# Side-chain substitutions in a minibinder against a DUF3795 protein

The target is a DUF3795 domain-containing protein from Chloroflexota, and the sequence used here may represent just one of its domains. The site combines helices and loops, with aromatic and aliphatic side chains among charged ones. The binder is a helical miniprotein of 64 residues.

Target sequence: MDYVLDGYCGVYCGACPILLATKTGKLEEDQQCYGCKSEKPTGFCETCGIKACAINKEFEFCIQCNKLMACDLMLKFRSDTQYPYGQCVMKNMELIKEIGLPAWLEMQSKRWRCEKCGEPHSWYHETCSQCGQTVKDYKAEL

Starting binder sequence: SSPMFDSFKKRILAAAENGDLKELRKLLREFQKEAKRQGVDFIETMAQYIHLIAAALDILDKQN

Structure prediction before any mutation:
């Protein structure tokens, strides 16, 4: 099963707590996520209106939609206080548009690793779970 | 927040504190099913799940 690390809404799935948990081998099959665009996304994606809309319009990313700035689904997602990483997705999509997806994915894979030991960390980690080094969480990307 | 989410949060974190991976997996599955059954908003459900799984696994990693 291959991981797919970009989402339609501008999420980098490689630092998602669910995807990182999947890599530990501790999750049951029905709890795993290999990415929003993968063959095995989280079961919550079955009702994701953002993904459904992007697929229906044949967009690779929501930034391709000329109605994005007034999109209620994206405005709600980007302002959700319980999912604060959503505040980063517009900048992510703007950068994807500027430098292209392959370069963005390479940048993201390095961004979400501990600078001391190289261990991947989530959007929300403030310390590396492997070595204890302080890491920069999502707030550094705002 | 919903009493249902608060109940699952307490139970999931307790399972992690006890190092009980089997119970943790069961509770995560039950949480997903109950949120879907109640028709809870997708973004709210996903946000709660992400927070719970991250916190639970951090607890497990420190103990196991």
């Amino acid at each position: 099963m291959d991981y797919v690390l970009d989402g339609y809404c501008g999420v980098y799935c490689g630092a998602c707590p669910i995807l990182l948990a999947t890599k530990t081998g501790k999750l049951e099959e029905d709890q795993q996520c290999y990415g929003c665009k993968s063959e095995k996304p989280t079961g919550f994606c079955e009702t994701c209106g953002i993904k459904a809309c992007a697929i229906n319009k044949e967009f690779e990313f929501c930034i391709q939609c000329n109605k994005l700035m007034a999109c209620d689904l994206m405005l709600k997602f980007r302002s959700d206080t319980q999912y604060p990483y959503g505040q980063c997705v517009m900048k992510n999509m703007e950068l994807i548009k500027e430098i292209g997806l392959p370069a963005w994915l390479e940048m993201q894979s390095k961004r979400w690793r501990c600078e001391k030991c190289g261990e991947p960390h989530s959007w929300y980690h403030e310390t590396c779970s492997q070595c204890g080094q302080t890491v920069k969480d999502y707030k550094a990307e705002l | 927040s919903s009493p249902m989410f608060d109940s699952f949060k307490k139970r999931i974190l307790a399972a992690a504190e006890n190092g009980d991976l089997k119970e943790l997996r069961k509770l995560l599955r039950e949480f997903q099913k109950e949120a879907k059954r109640q028709g809870v908003d997708f973004i709210e459900t996903m946000a709660q799940y992400i927070h719970l799984i991250a916190a639970a696994l951090d607890i497990l990693d420190k103990q196991n």

At the outset, the binder's third helix lies against target Pro17, Ile18, Phe44, Tyr83 and Tyr124, while its second helix meets the target stretch from Lys26 to Gln31. Every structure and effect on binding described here is computed, not measured. Each design is made from, and compared with, the best binder so far, called the current lead. Substituted residues always belong to the binder.

## 1. Position 41

The first design has glutamate in place of Asp41, a loop residue that forms a salt bridge with target Lys76. It comes out behind in the prediction, and the starting binder remains the current lead. The model cannot place the variant reliably. Since the charge is conserved, the extra length may be responsible.

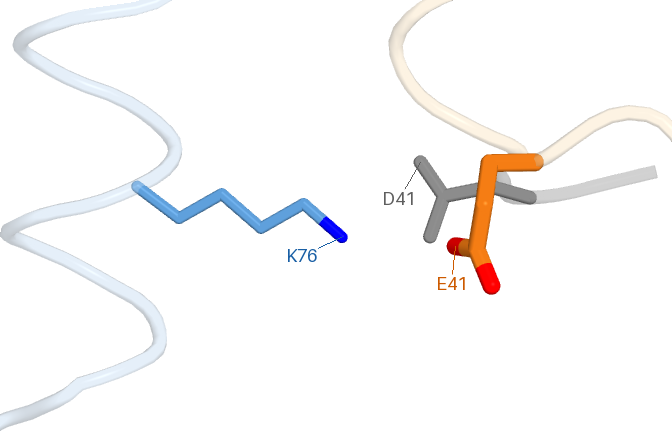
Glutamate (orange) in place of Asp41 (gray), with target Lys76 (blue). These views use one predicted model apiece and draw its polar contacts as dashes; the text counts only contacts that most of the models share.

## 2. Position 28

Asparagine is tried in place of Leu28, which grazes target Leu27 and Gln31 from the second helix. By the model, this design is much less likely to bind. No dependable bound arrangement emerges. Asparagine is polar and a poor helix former, so it may unsettle this part of the binder.

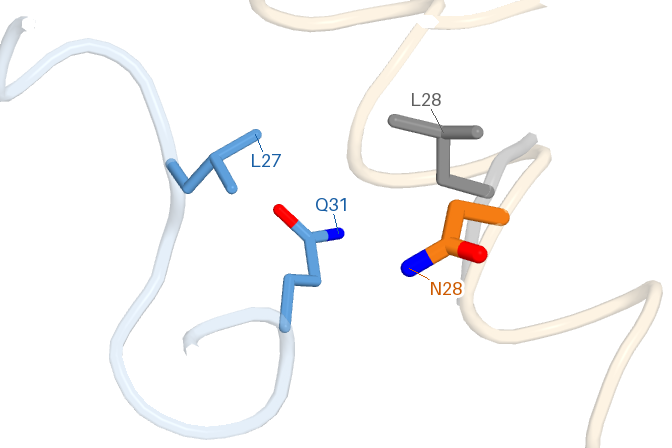
Asparagine in place of Leu28, overlaid on the earlier pose, with target Leu27 and Gln31.

## 3. Position 28

This design puts tyrosine in place of Leu28, the same light contact with target Leu27 and Gln31. The substitution is predicted to diminish binding greatly, and leucine stays. The binder's placement is again uncertain. Taken with asparagine, the result suggests a need for a nonpolar side chain of moderate size.

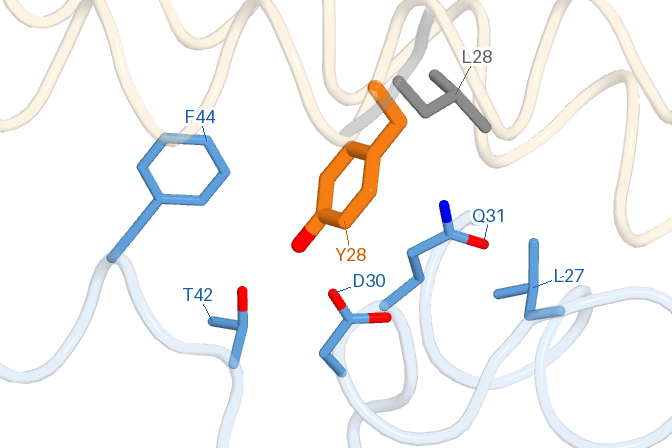
Tyrosine in place of Leu28, overlaid on the earlier pose, with target Leu27, Gln31 and Phe44.

## 4. Position 32

Glutamate stands in place of Gln32, a second-helix residue resting on target Phe44. The design comes out ahead in the prediction and becomes the current lead. Glutamate rests on the same ring, so the contacts do not explain the gain. With shape nearly unchanged, the negative charge is a plausible cause.

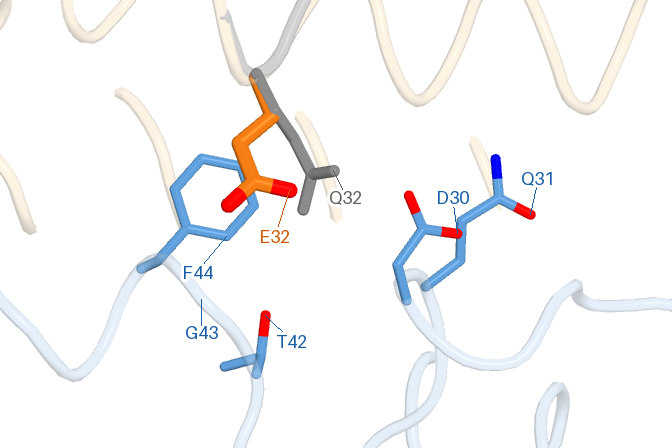
Glutamate in place of Gln32, with target Asp30, Gly43 and Phe44.

## 5. Position 43

In the third helix, arginine goes in place of Ile43, which touches target Phe77, Asp80 and Tyr83. Binding is predicted to diminish, so isoleucine is kept. Arginine retains the contact with target Phe77, forms a salt bridge with Asp80 and hydrogen-bonds to the Lys76 backbone. These bonds may not repay the cost of ordering and desolvating a long, charged side chain.

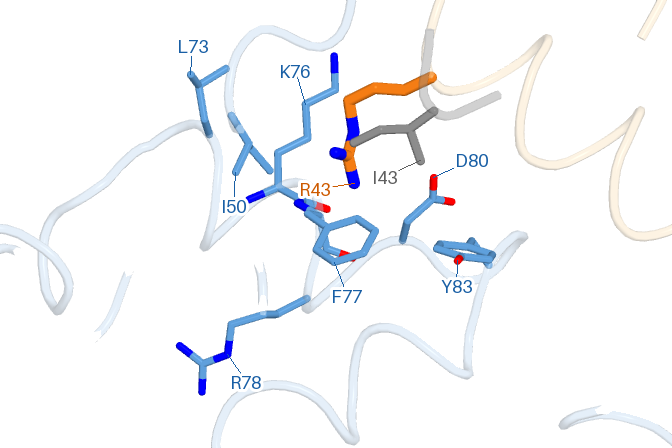
Arginine in place of Ile43, with target Lys76, Phe77, Asp80 and Tyr83.

## 6. Position 42

Histidine is introduced in place of Phe42, which sits against target Phe44, Thr47 and Cys48 at the start of the third helix. This is predicted to boost binding greatly, and the current lead now carries Glu32 and His42.

Histidine still touches target Phe44 and Thr47. Elsewhere, binder Arg25 gains a hydrogen bond to the target Gly25 backbone and binder Arg29 settles against target Glu28 and Gln31, while binder Lys36 and Ile43 lose contacts. The smaller, more polar ring may let the second helix seat better.

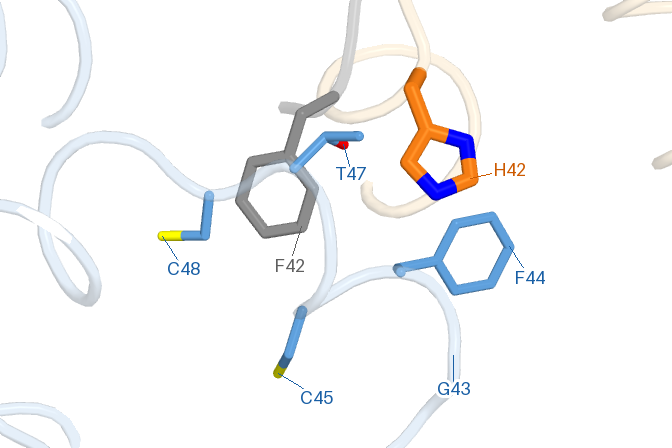
Histidine in place of Phe42, with target Phe44, Thr47 and Cys48.

## 7. Position 44

Here arginine appears in place of Glu44, a third-helix residue that only brushes target Gln82. The design falls far behind in the prediction and is set aside. Arginine finds no lasting partner, the binder shifts, and the contacts just gained by binder Arg25 and Arg29 disappear. Charge reversal may alter how the whole binder sits.

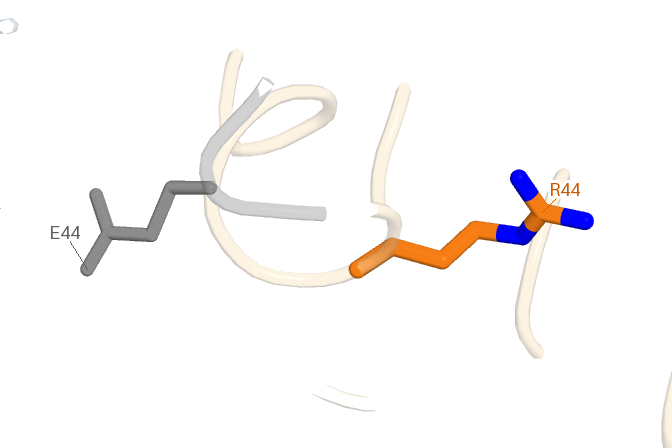
Arginine in place of Glu44, with the earlier binder overlaid on the new pose.

## 8. Position 62

The next design has glutamate in place of Lys62, which leans on target Ser129 from the binder's terminal loop. The model rates it much less likely to bind, and lysine remains. Glutamate makes no persistent contact, and the same binder Arg25 and Arg29 contacts are lost. Repulsion from acidic residues in this region of the target may contribute.

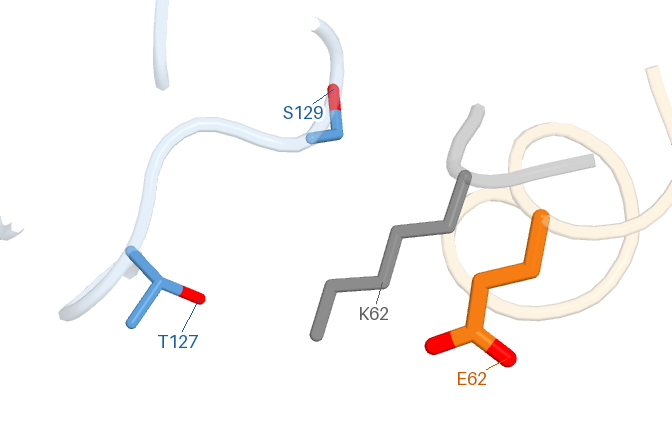
Glutamate in place of Lys62, with target Thr127 and Ser129.

## 9. Position 63

Leucine is tested in place of Gln63, a loop residue with no consistent target contact. The prediction puts this design far behind, leaving the current lead unchanged. Leucine has no stable partner either. Binder Arg25 and Arg29 again lose contacts, but nothing local explains the result.

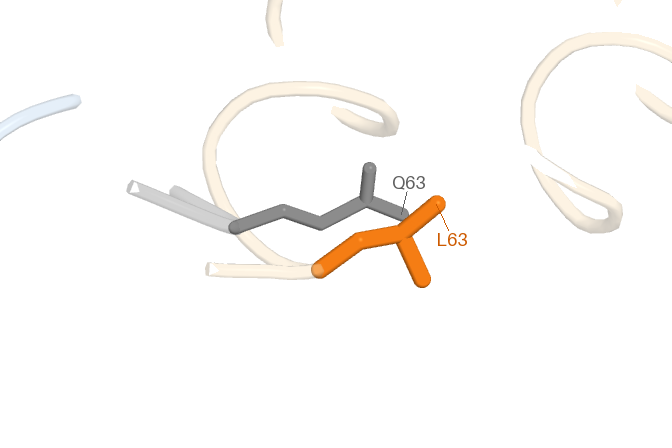
Leucine in place of Gln63, with no target residue close enough to show.

## 10. Position 53

Arginine is put in place of Ile53, which nestles against target Pro17, Ile18 and Leu27 from the third helix. Predicted binding diminishes sharply, and the substitution is dropped. The model finds no convincing placement, probably because this hydrophobic patch accommodates a long, charged side chain poorly.

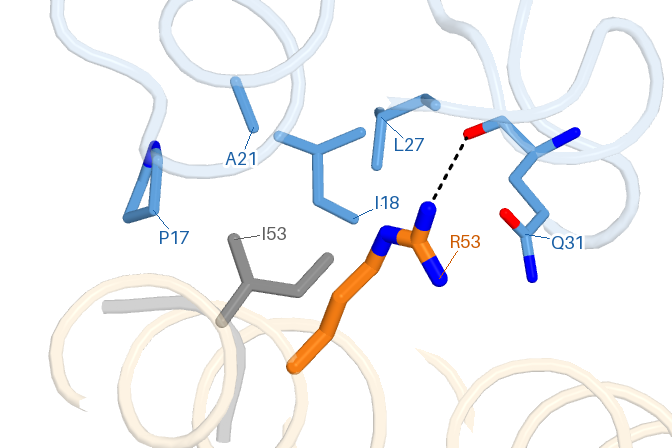
Arginine in place of Ile53, with target Pro17, Ile18, Ala21 and Leu27.

## 11. Positions 12, 44 and 63

This design combines valine in place of Ile12 in the first helix, arginine in place of Glu44 and leucine in place of Gln63. Of the old residues, only Glu44 reaches the target, skimming Gln82. The combination comes out far behind in the prediction and is not retained.

Arg44 now forms a salt bridge with target Asp80 and touches Gln82, while Val12 and Leu63 remain unengaged. Binder Arg25 and Arg29 lose contacts once more. Arg44 and Leu63 are each unfavorable alone, so valine need not be at fault.

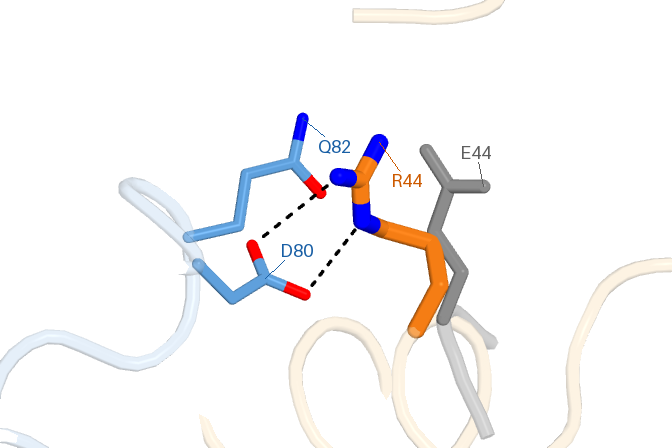
Arginine in place of Glu44, with target Asp80 and Gln82.

## 12. Positions 51, 53 and 61

The substitutions are asparagine in place of His51, valine in place of Ile53 and asparagine in place of Asp61. In the third helix, His51 hydrogen-bonds to the target Gln82 backbone and lies against Tyr124, and Ile53 covers target Pro17, Ile18 and Leu27. In the loop, Asp61 pairs with target Lys26 and touches Ser129. By the model, the design is far less likely to bind, and the current lead stands.

Asn51 and Val53 make only glancing contacts, and Asn61 trades the salt bridge for a hydrogen bond. Looser packing or the lost charge pair could matter, but their effects cannot be separated here.

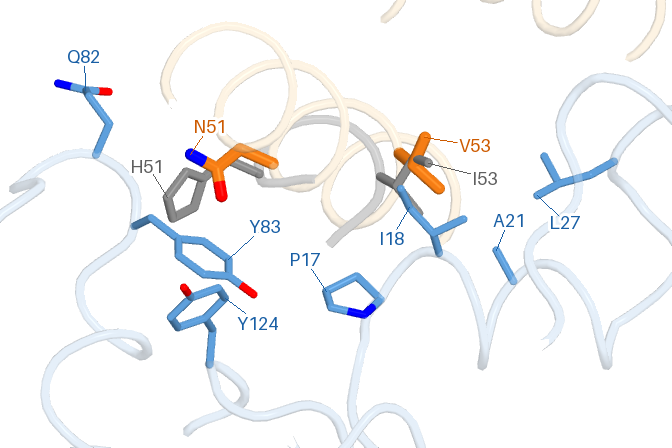
Valine in place of Ile53 and asparagine in place of His51, with target Pro17, Ala21, Gln82 and Tyr124.

## 13. Position 51

Asparagine in place of His51 is now tried alone, removing the ring that meets target Gln82 and Tyr124. It is predicted to diminish binding greatly, so histidine is preserved. Asparagine keeps the hydrogen bond to the target Gln82 backbone but loses Tyr124. This suggests that the ring's packing matters beyond its hydrogen bond.

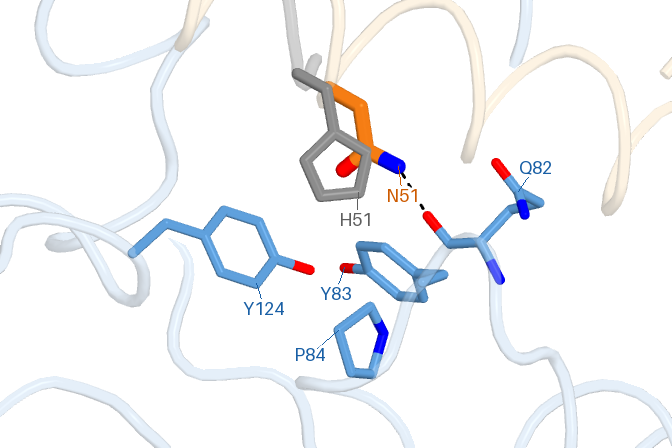
Asparagine in place of His51, with target Gln82, Pro84 and Tyr124.

## 14. Positions 42, 47 and 62

Serine in place of His42 is joined by serine in place of Ala47 and asparagine in place of Lys62. Beforehand, His42 touches target Phe44 and Thr47, third-helix Ala47 meets target Gln82 and Tyr83, and Lys62 reaches target Ser129. The design lands far behind in the prediction and is discarded.

Ser42 hydrogen-bonds to target Thr47 and the Cys48 backbone but leaves Phe44. Ser47 bonds to target Asp80 while staying against Tyr83, and Asn62 has no regular partner. The new hydrogen bonds may not offset the lost packing, though no single substitution can be blamed.

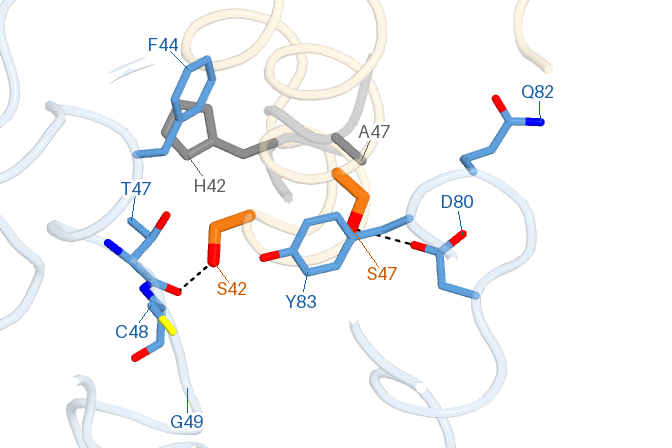
Serines in place of His42 and Ala47, with target Phe44, Thr47, Cys48, Asp80 and Tyr83.

## 15. Position 32

Lysine goes in place of Glu32, which lies on target Phe44. The model finds this design much less likely to bind, and glutamate stays. Lysine touches target Gly43 and Phe44, while binder Leu21 leaves target Lys26 and the salt bridge to target Glu28 passes from binder Arg25 to Arg29. The results for glutamate, glutamine and lysine suggest a preference for negative charge, perhaps because the binder's second helix is already rich in basic residues.

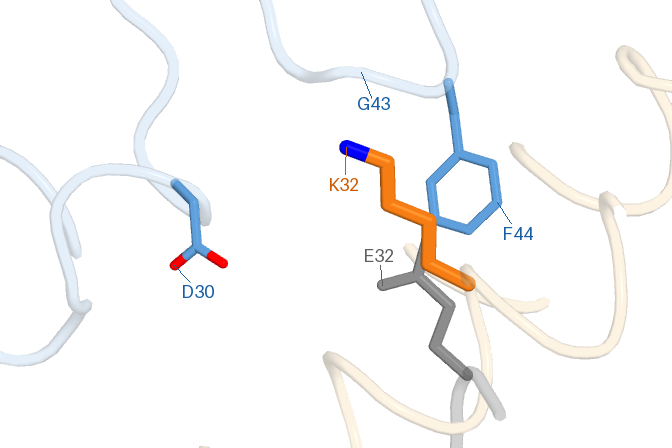
Lysine in place of Glu32, with target Asp30, Gly43 and Phe44.

## 16. Positions 42, 53 and 58

This design has glutamine in place of His42, valine in place of Ile53 and glutamine in place of Asp58, all in the third helix. His42 contacts target Phe44 and Thr47, Ile53 contacts target Pro17, Ile18 and Leu27, and Asp58 rests on target His125. Together the substitutions are predicted to boost binding, and all three enter the current lead.

Gln42 only skims its partners, and Val53 keeps just target Pro17. Gln58 stays against target His125 and adds a hydrogen bond to the Glu126 backbone. Binder Met46 and Ala54 gain contacts with target Tyr83 and Tyr124, respectively. The helix may fit these rings more closely, but the gain cannot be assigned to any one substitution.

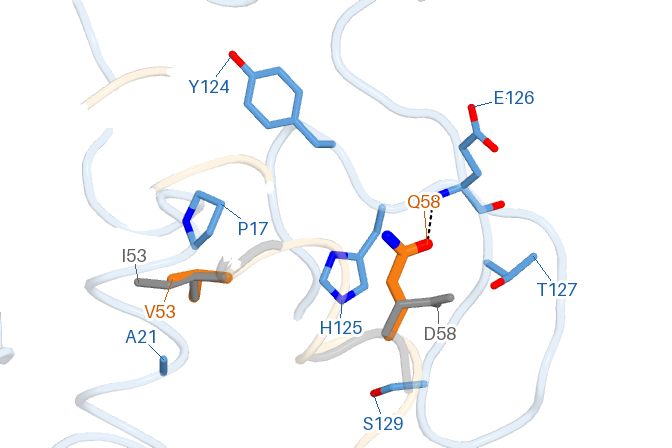
Glutamine in place of Asp58 and valine in place of Ile53, with target Pro17, His125 and Glu126.

## What the target asks of a binder

Design 16 is the best overall, far ahead of the starting binder in the prediction and with a confidently modelled interface. It differs from the start by Glu32, Gln42, Val53 and Gln58.

Final binder sequence: SSPMFDSFKKRILAAAENGDLKELRKLLREFEKEAKRQGVDQIETMAQYIHLVAAALQILDKQN

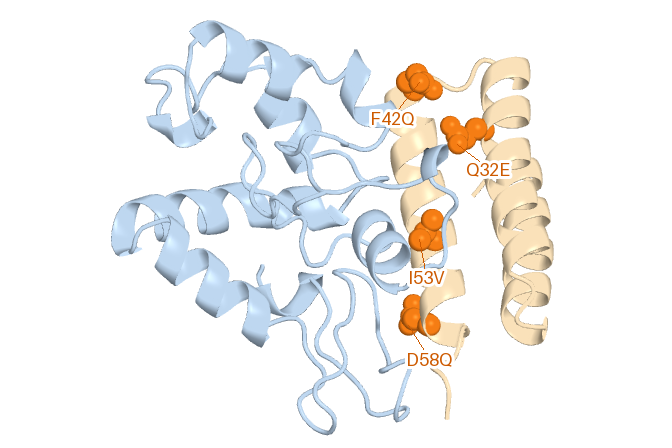
The final complex, with the target pale blue, the binder pale orange and the side chains that differ from the start as orange spheres.

The predictions favor a largely nonpolar face on the third helix. Binder Thr45, Met46 and Tyr49 cover target Phe44, binder Ala47 meets target Tyr83, and binder Ile50, Val53, Ala54 and Leu57 surround target Pro17. Position 53 suits an aliphatic residue, and position 51 a histidine that both hydrogen-bonds and packs against target Tyr124. At position 42 histidine is preferred to phenylalanine, while the glutamines at 42 and 58 are supported only in combination.

Around this core, the predictions favor binder Arg25 bonding to the target backbone at Gly25 and Lys26, binder Arg29 pairing with target Glu28 and Asp30, and binder Lys62 pairing with target Glu119. They also favor glutamate at binder position 32 and the retention of Leu28, Asp41, Ile43, Glu44 and Gln63, even where direct contact is slight or absent. They weigh against arginine at the hydrophobic patch, against charge reversal at positions 32, 44 and 62, and against assuming that an added hydrogen bond or salt bridge improves a design.